# Mutating a nanobody against a DUF4279 domain-containing protein

An exposed β-sheet that mixes acidic, basic and hydrophobic side chains poses an awkward chemical problem: a binder has to cover the greasy parts without stranding charges away from water. The site on this DUF4279 domain-containing protein from Cystobacterineae was such a surface, with a loop alongside.

Target sequence: MTHFLNIDLELRGTTGVRELVQALEPSMLVLRVTDTEASLEHREQPQSVEEGLHWLVQVVENLPAEARRHWDACEARTMDVGIQADSQPLATLFPVSRDAMAALLRIGAELLFTVYAPITDRPTRFDGKGA

Starting nanobody: QVQLQESGGGLVQAGGSLRLSCAASGISISGLVLAWYRQTPGKQRERIAIIFRHGSTNYVDSVKGRFTISRDDAKNTMYLQMNSLIPEDTAVYYCNLQKTVGFTLTEFWGRGTQVTVSS

Structure prediction before any mutation:
């Protein structure tokens, strides 16, 4: 079934990325970090896109001033919503409220949806040679 | 600069096992989404296994319980353990990495390794 996976916080910056990640680490699972890039998830699994966005904004808004300056200095701050698509159901909704959108704007974050193609053995039809 | 090298393919009897490896260079696999695909002649390349950034996995039904995708970020290598192989598993197997930075998704592909399962 089509379902929400998690939200990955994707960061890119020129300076202060490692310091920012250290400040995020008490609340976040660090998946990748370099001098200029990082990927993190909240340590808890959110039950919805809306909940996950609010939790991540709260983590950022609770940063100490030094770390918040590093956040603000990032060139890219992306909330990457992961979704596993499936053939069922016909439609699945992932609402993002006005309040969540306002929260993202307060911290200068952008929203991205990554939708993974269905994983299935069966070709839906034969249409010639493969891709 | 980025290169993915599959290894561990070959000829194996039905019921046998193989372990495929995908060694990455020029990119760290840590925090990336990784997948194995396979392709038989005349058919579309299909994704058979995926491992997400946080380590959860998903498989096509035909390989569930027989194949296991895993990652060793310290060795910068992804694996596919293939057990209870059947002739229908005969294919070229490809590793795939996906990296997202900002709004850009970049994919990287290996060259493929042949797996042949004889009856």
């Amino acid at each position: 079934m089509t379902h929400f996976l998690n939200i990955d916080l994707e960061l890119r910056g020129t300076t202060g990325v490692r310091e920012l990640v250290q400040a995020l680490e008490p609340s976040m699972l660090v998946l990748r970090v370099t001098d200029t890039e990082a990927s993190l998830e909240h340590r808890e699994q959110p039950q919805s896109v809306e909940e996950g966005l609010h939790w991540l904004v709260q983590v950022v808004e609770n940063l100490p001033a030094e770390a918040r300056r590093h956040w603000d200095a990032c060139e890219a701050r992306t909330m990457d919503v992961g979704i596993q698509a499936d053939s069922q159901p016909l439609a699945t909704l992932f609402p993002v409220s006005r309040d969540a959108m306002a929260a993202l704007l307060r911290i200068g974050a952008e929203l991205l949806f990554t939708v993974y193609a269905p994983i299935t053995d069966r070709p839906t039809r034969f249409d010639g040679k493969g891709a | 600069q980025v290169q993915l090298q599959e290894s561990g393919g070959g000829l194996v009897q039905a019921g046998g096992s193989l372990r495929l490896s995908c060694a990455a260079s020029g990119i760290s696999i840590s925090g990336l989404v990784l997948a194995w695909y396979r392709q038989t002649p005349g058919k579309q390349r299909e994704r058979i296994a995926i491992i997400f950034r946080h380590g959860s996995t998903n498989y096509v039904d035909s390989v569930k319980g027989r194949f296991t995708i895993s990652r060793d970020d310290a060795k910068n290598t992804m694996y596919l353990q293939m057990n209870s192989l059947i002739p229908e598993d005969t294919a070229v197997y490809y590793c795939n990495l996906q990296k997202t930075v900002g709004f850009t998704l970049t994919e990287f592909w290996g060259r493929g390794t042949q797996v042949t399962v004889s009856s």

All structures and binding changes were computed rather than measured, reflecting how a structure prediction model rated each mutant's interface. Each mutant was compared with the parent sequence, meaning the best design at that point. Numbering is sequential along each chain, not an antibody scheme.

## R53→Q

Binder R53, in CDR2, formed salt bridges with target D8, E10 and D80 and rested against target L31. Relative to the parent sequence, R53→Q seemed to leave predicted complex formation about unchanged, and it was not kept.

Glutamine hydrogen-bonded to target D8 and still touched L31, which may have offset the missing charge. Elsewhere, binder D61 lost its backbone hydrogen bond to target D121.

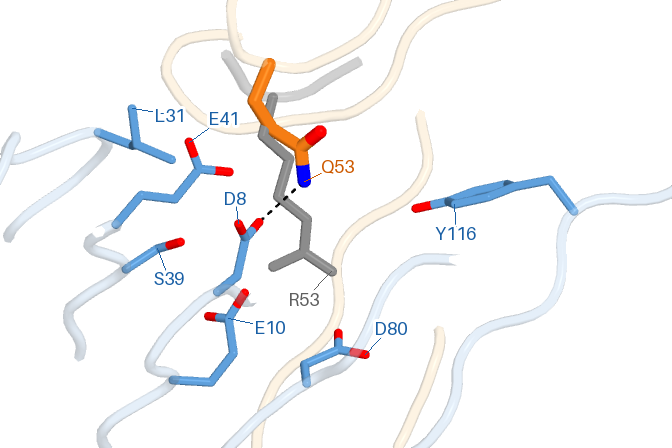
R53→Q, with the old side chain gray, the new one orange, and target residues including D8, E10 and D80 blue. Each close-up shows one of several predicted models, with close polar atoms joined by dashes; some don't hold up in repeat predictions, and the text doesn't count them.

## S30→A

Binder S30, in CDR1, hydrogen-bonded to the backbone of target L31. With S30→A, predicted binding stayed roughly put, so the parent sequence stood.

Alanine only grazed target L31 and R32, and the bond from binder D61 to target D121 again disappeared. The serine hydroxyl apparently contributed little.

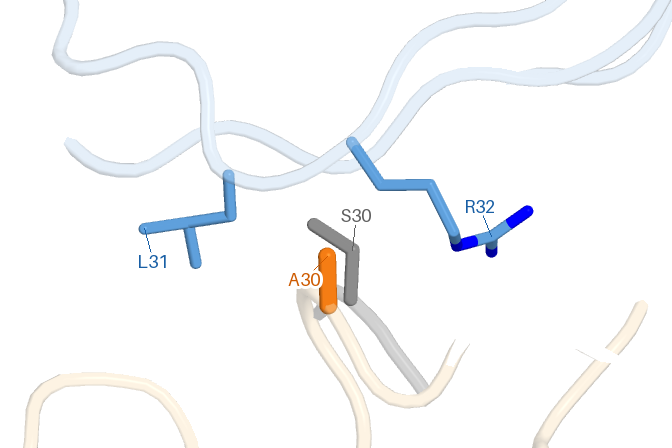
S30→A beside target L31 and R32.

## G31→L

Binder G31, in CDR1, shared a backbone-to-backbone hydrogen bond with target L31. If tested, G31→L was expected to come out far behind the parent sequence.

The mutant could not be placed reliably on the target. Leucine may have crowded the close backbone approach, or resisted a loop shape that glycine allowed.

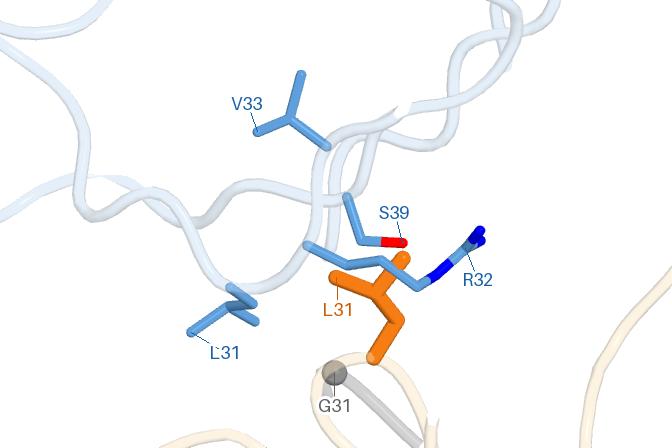
G31→L laid onto the parent sequence's pose, near target L31, R32, V33 and S39.

## S30→T/F103→G

Binder S30 bonded to the backbone of target L31, while F103, in CDR3, lay against target E110 and L112. Compared with the parent sequence, S30→T/F103→G appeared to strongly disfavor modelled complex formation.

No dependable binding arrangement emerged. Since position 30 had tolerated alanine, losing the aromatic ring was the likelier cause, though neither mutation was tried alone.

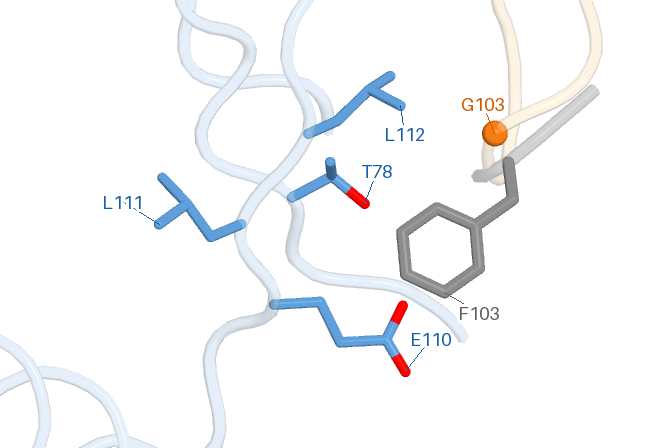
F103→G beside target T78, E110 and L112.

## R53→K/V101→R

Binder R53 paired with target D8, E10 and D80, and V101, in CDR3, leaned on target R12. Predicted binding went up with R53→K/V101→R, and this mutant became the parent sequence.

Lysine preserved those salt bridges, while binder R101 formed one with target E37 despite lying near the positive target R12. Binder S28 and S30 also gained backbone hydrogen bonds to target R32. Either mutation, or the accompanying adjustment of CDR1, could have been responsible.

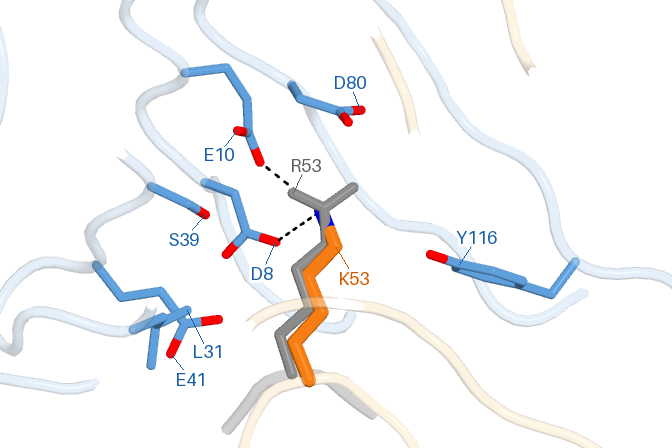
R53→K among target residues including D8, E10 and D80.

## L32→R

Binder L32, in CDR1, made only glancing contact with target R32. In a test, L32→R was predicted to finish ahead of the parent sequence, and it was carried forward.

The new arginine lay against target R32 despite their like charges. Guanidinium groups can stack, which may have helped. Binder R47 gained a hydrogen bond to the backbone of target P118, and binder K99 no longer sat near target R32. The bonds from binder S28 to target R32 and binder S30 to target L31 were lost, so the contacts offered no single explanation.

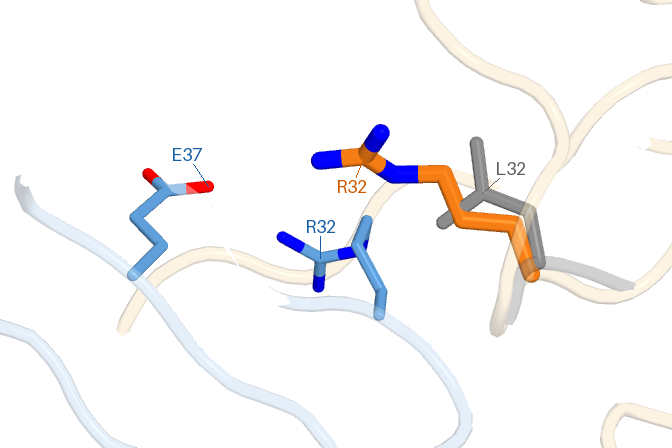
Binder L32→R beside target R32 and E37.

## S30→F/R101→M

Binder S30 now made a backbone hydrogen bond to target R32, and binder R101 rested against target R12, no longer bridging to E37. Relative to the parent sequence, S30→F/R101→M seemed to weigh heavily against predicted complex formation.

The docking was too uncertain to read. Methionine should have relieved charge repulsion, so perhaps phenylalanine crowded CDR1, or arginine had a role its contacts did not reveal.

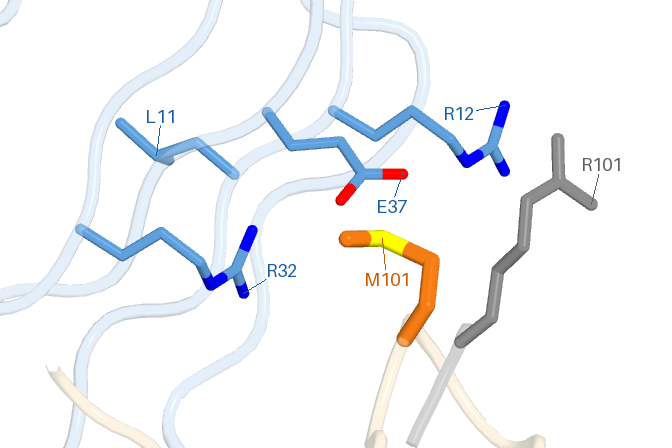
R101→M near target R12, R32 and E37.

## G102→D

Binder G102, in CDR3, scarcely reached target L112. With G102→D, computed binding rose, and the mutation joined the parent sequence.

Aspartate formed a salt bridge with target R12. It probably helped by supplying a complementary charge where binder R101 presented a like one.

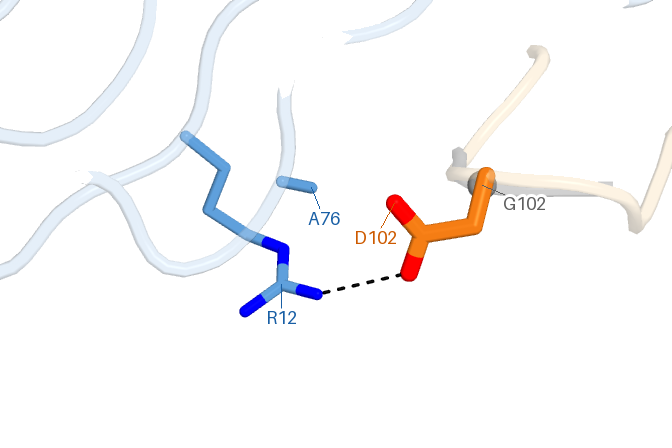
G102→D beside target R12 and A76.

## H54→Y/R101→D

Binder H54, in CDR2, lay against target E41 and hydrogen-bonded to it, while binder R101 sat near target R12. Put to the test, H54→Y/R101→D was expected to trail the parent sequence by a wide margin.

Tyrosine touched target N6 and E41 without the hydrogen bond, and aspartate landed near the negative target E37. The lost bond, the new repulsion or both could have explained the drop.

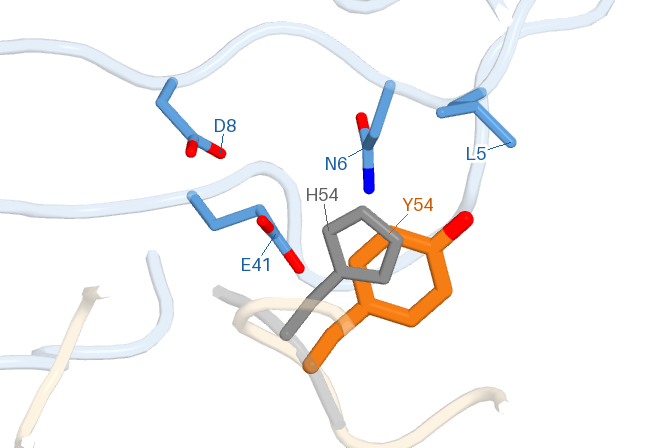
H54→Y near target L5, N6, D8 and E41.

## G31→S

By this stage, binder G31 only brushed target L31, R32 and S39. Modelled binding fell sharply with G31→S.

No trustworthy complex was obtained. With small serine faring as poorly as leucine, the position probably needed glycine's backbone freedom or had no room for any side chain.

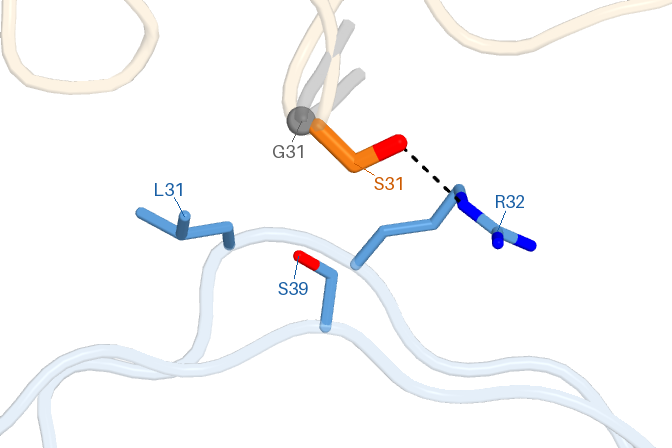
G31→S beside target L31, R32 and S39.

## K53→L/H54→V

Binder K53 bridged to target D8, E10 and D80, and binder H54 bonded to target E41. Against the parent sequence, K53→L/H54→V appeared to greatly disfavor complex formation in the prediction.

The mutant's placement was unresolved. Hydrocarbon side chains would presumably have left the target's carboxylates without partners, whereas the neutral glutamine tolerated earlier at 53 could still hydrogen-bond. The two mutations' effects could not be separated.

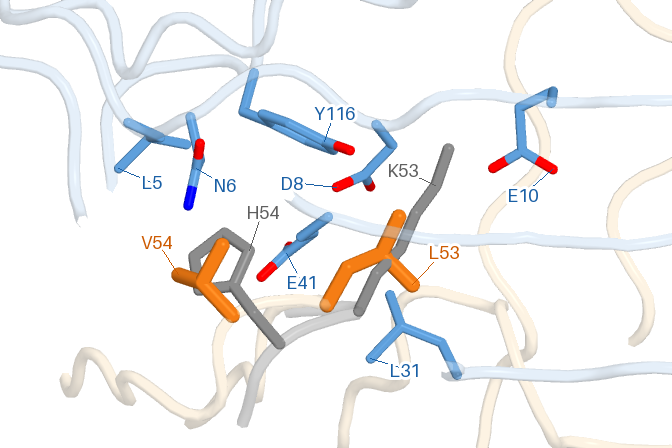
K53→L/H54→V laid onto the parent sequence's pose, near target D8, E10 and E41.

## V33→L

Binder V33, in CDR1, sat against target Y116. Predicted binding went down steeply with V33→L.

Leucine still touched target Y116, so the contacts did not explain the loss. Its longer reach may have disturbed a close fit.

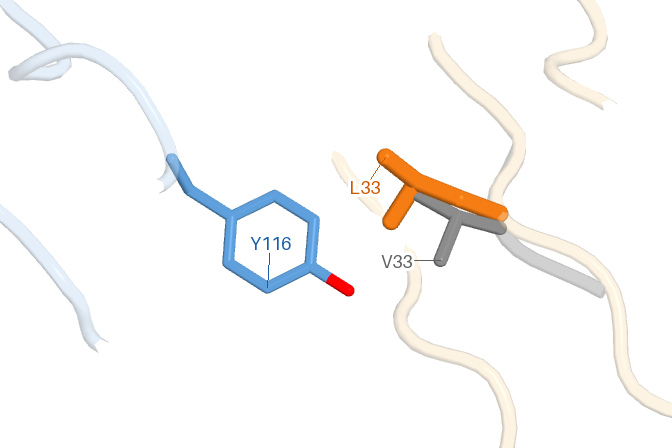
Binder V33→L against target Y116.

## V33→I/Y59→M

Binder V33 contacted target Y116, while Y59, in CDR2, lightly touched target I119. If tested, V33→I/Y59→M was predicted to land far behind the parent sequence.

No convincing bound structure resulted. Like leucine, isoleucine may have been too large at 33, but losing the tyrosine could also have unsettled CDR2.

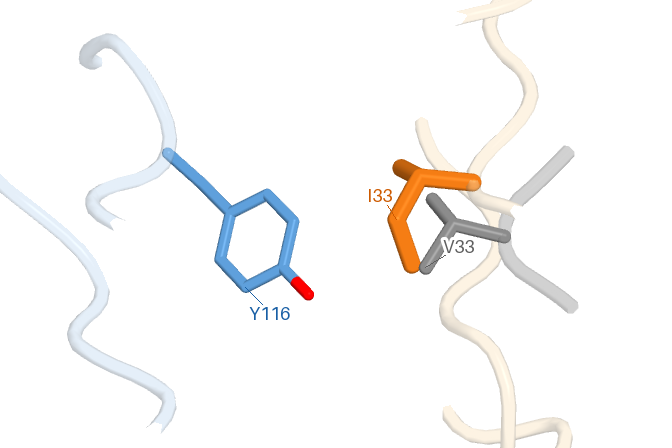
Binder V33→I against target Y116.

## D102→R

Binder D102 formed a salt bridge with target R12. Relative to the parent sequence, D102→R seemed to make computed complex formation much less favorable.

Arginine reached target E110 for a new salt bridge but put positive charge beside target R12. Binder R47 gained contact with target I119, and binder E46 no longer lay near the like-charged target D121. These gains apparently could not offset turning an attraction into a repulsion.

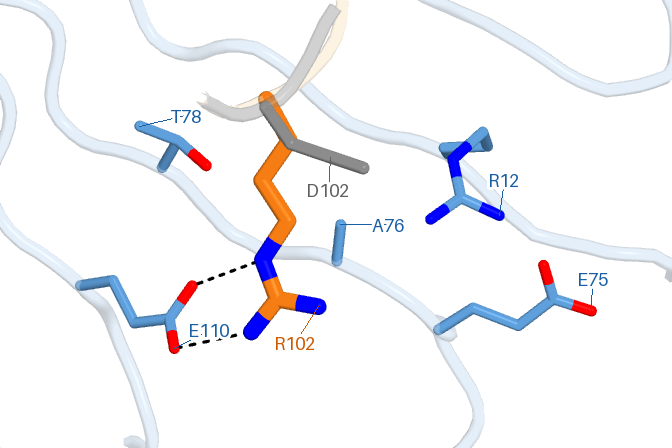
D102→R near target R12, E75 and E110.

## R101→P

Binder R101's only notable interaction was its proximity to the like-charged target R12. With R101→P, predicted binding dropped a long way.

Proline made no consistent contact with the target and may have distorted CDR3 by restricting its backbone. The result therefore did not establish a need for arginine's charge.

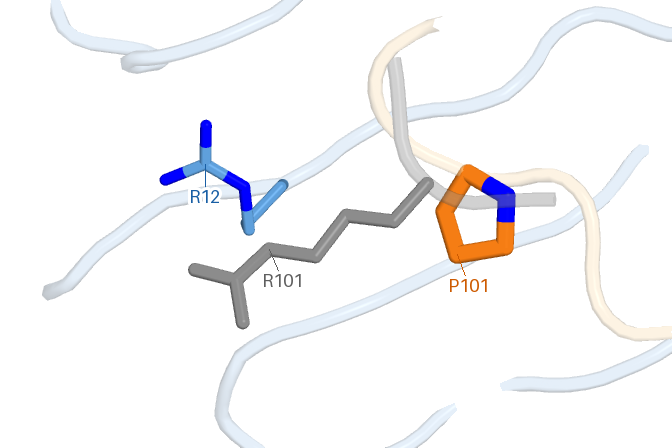
R101→P beside target R12.

## The final design and what the target favored

The best design carried L32→R/R53→K/V101→R/G102→D: QVQLQESGGGLVQAGGSLRLSCAASGISISGRVLAWYRQTPGKQRERIAIIFKHGSTNYVDSVKGRFTISRDDAKNTMYLQMNSLIPEDTAVYYCNLQKTRDFTLTEFWGRGTQVTVSS

Its predicted binding was far better than the starting nanobody's, although confidence in the interface was only moderate. In this model, binder R32 also formed a salt bridge with target E37.

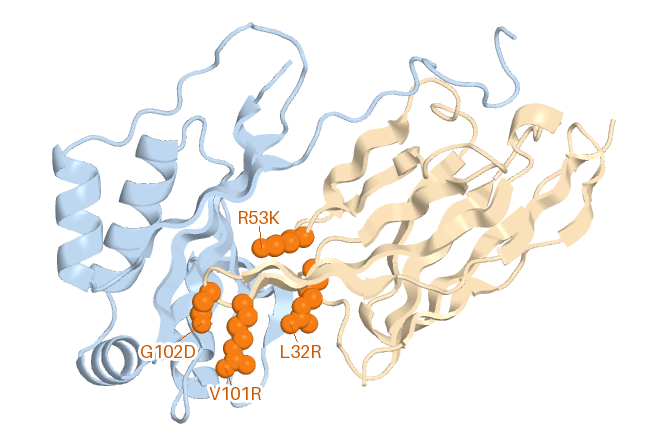
The final complex, with the target pale blue, the binder pale orange and the mutated side chains as orange spheres.

The predictions favored polar CDR2 side chains over the target's acids: a cation or hydrogen-bond donor at binder 53 for target D8, E10 and D80, and histidine at 54 for target E41. They also favored aspartate at binder 102 opposite target R12, and arginine at binder 32 beside target R32 and E37. Those were the only gains isolated by single mutations. Binder R101 remained in the best design, but its own contribution was unresolved.

Nonpolar contact came from binder V33 and F52 on target Y116, binder F103 on target E110 and L112, and binder V60 along the target's I119–D121 loop. Of these, F52 and V60 were never varied.

Overall, the predictions favored keeping glycine at binder 31, compact valine at 33 and probably the aromatic ring at 103. They argued against proline at 101, positive charge at 102, and making 53 and 54 hydrophobic together.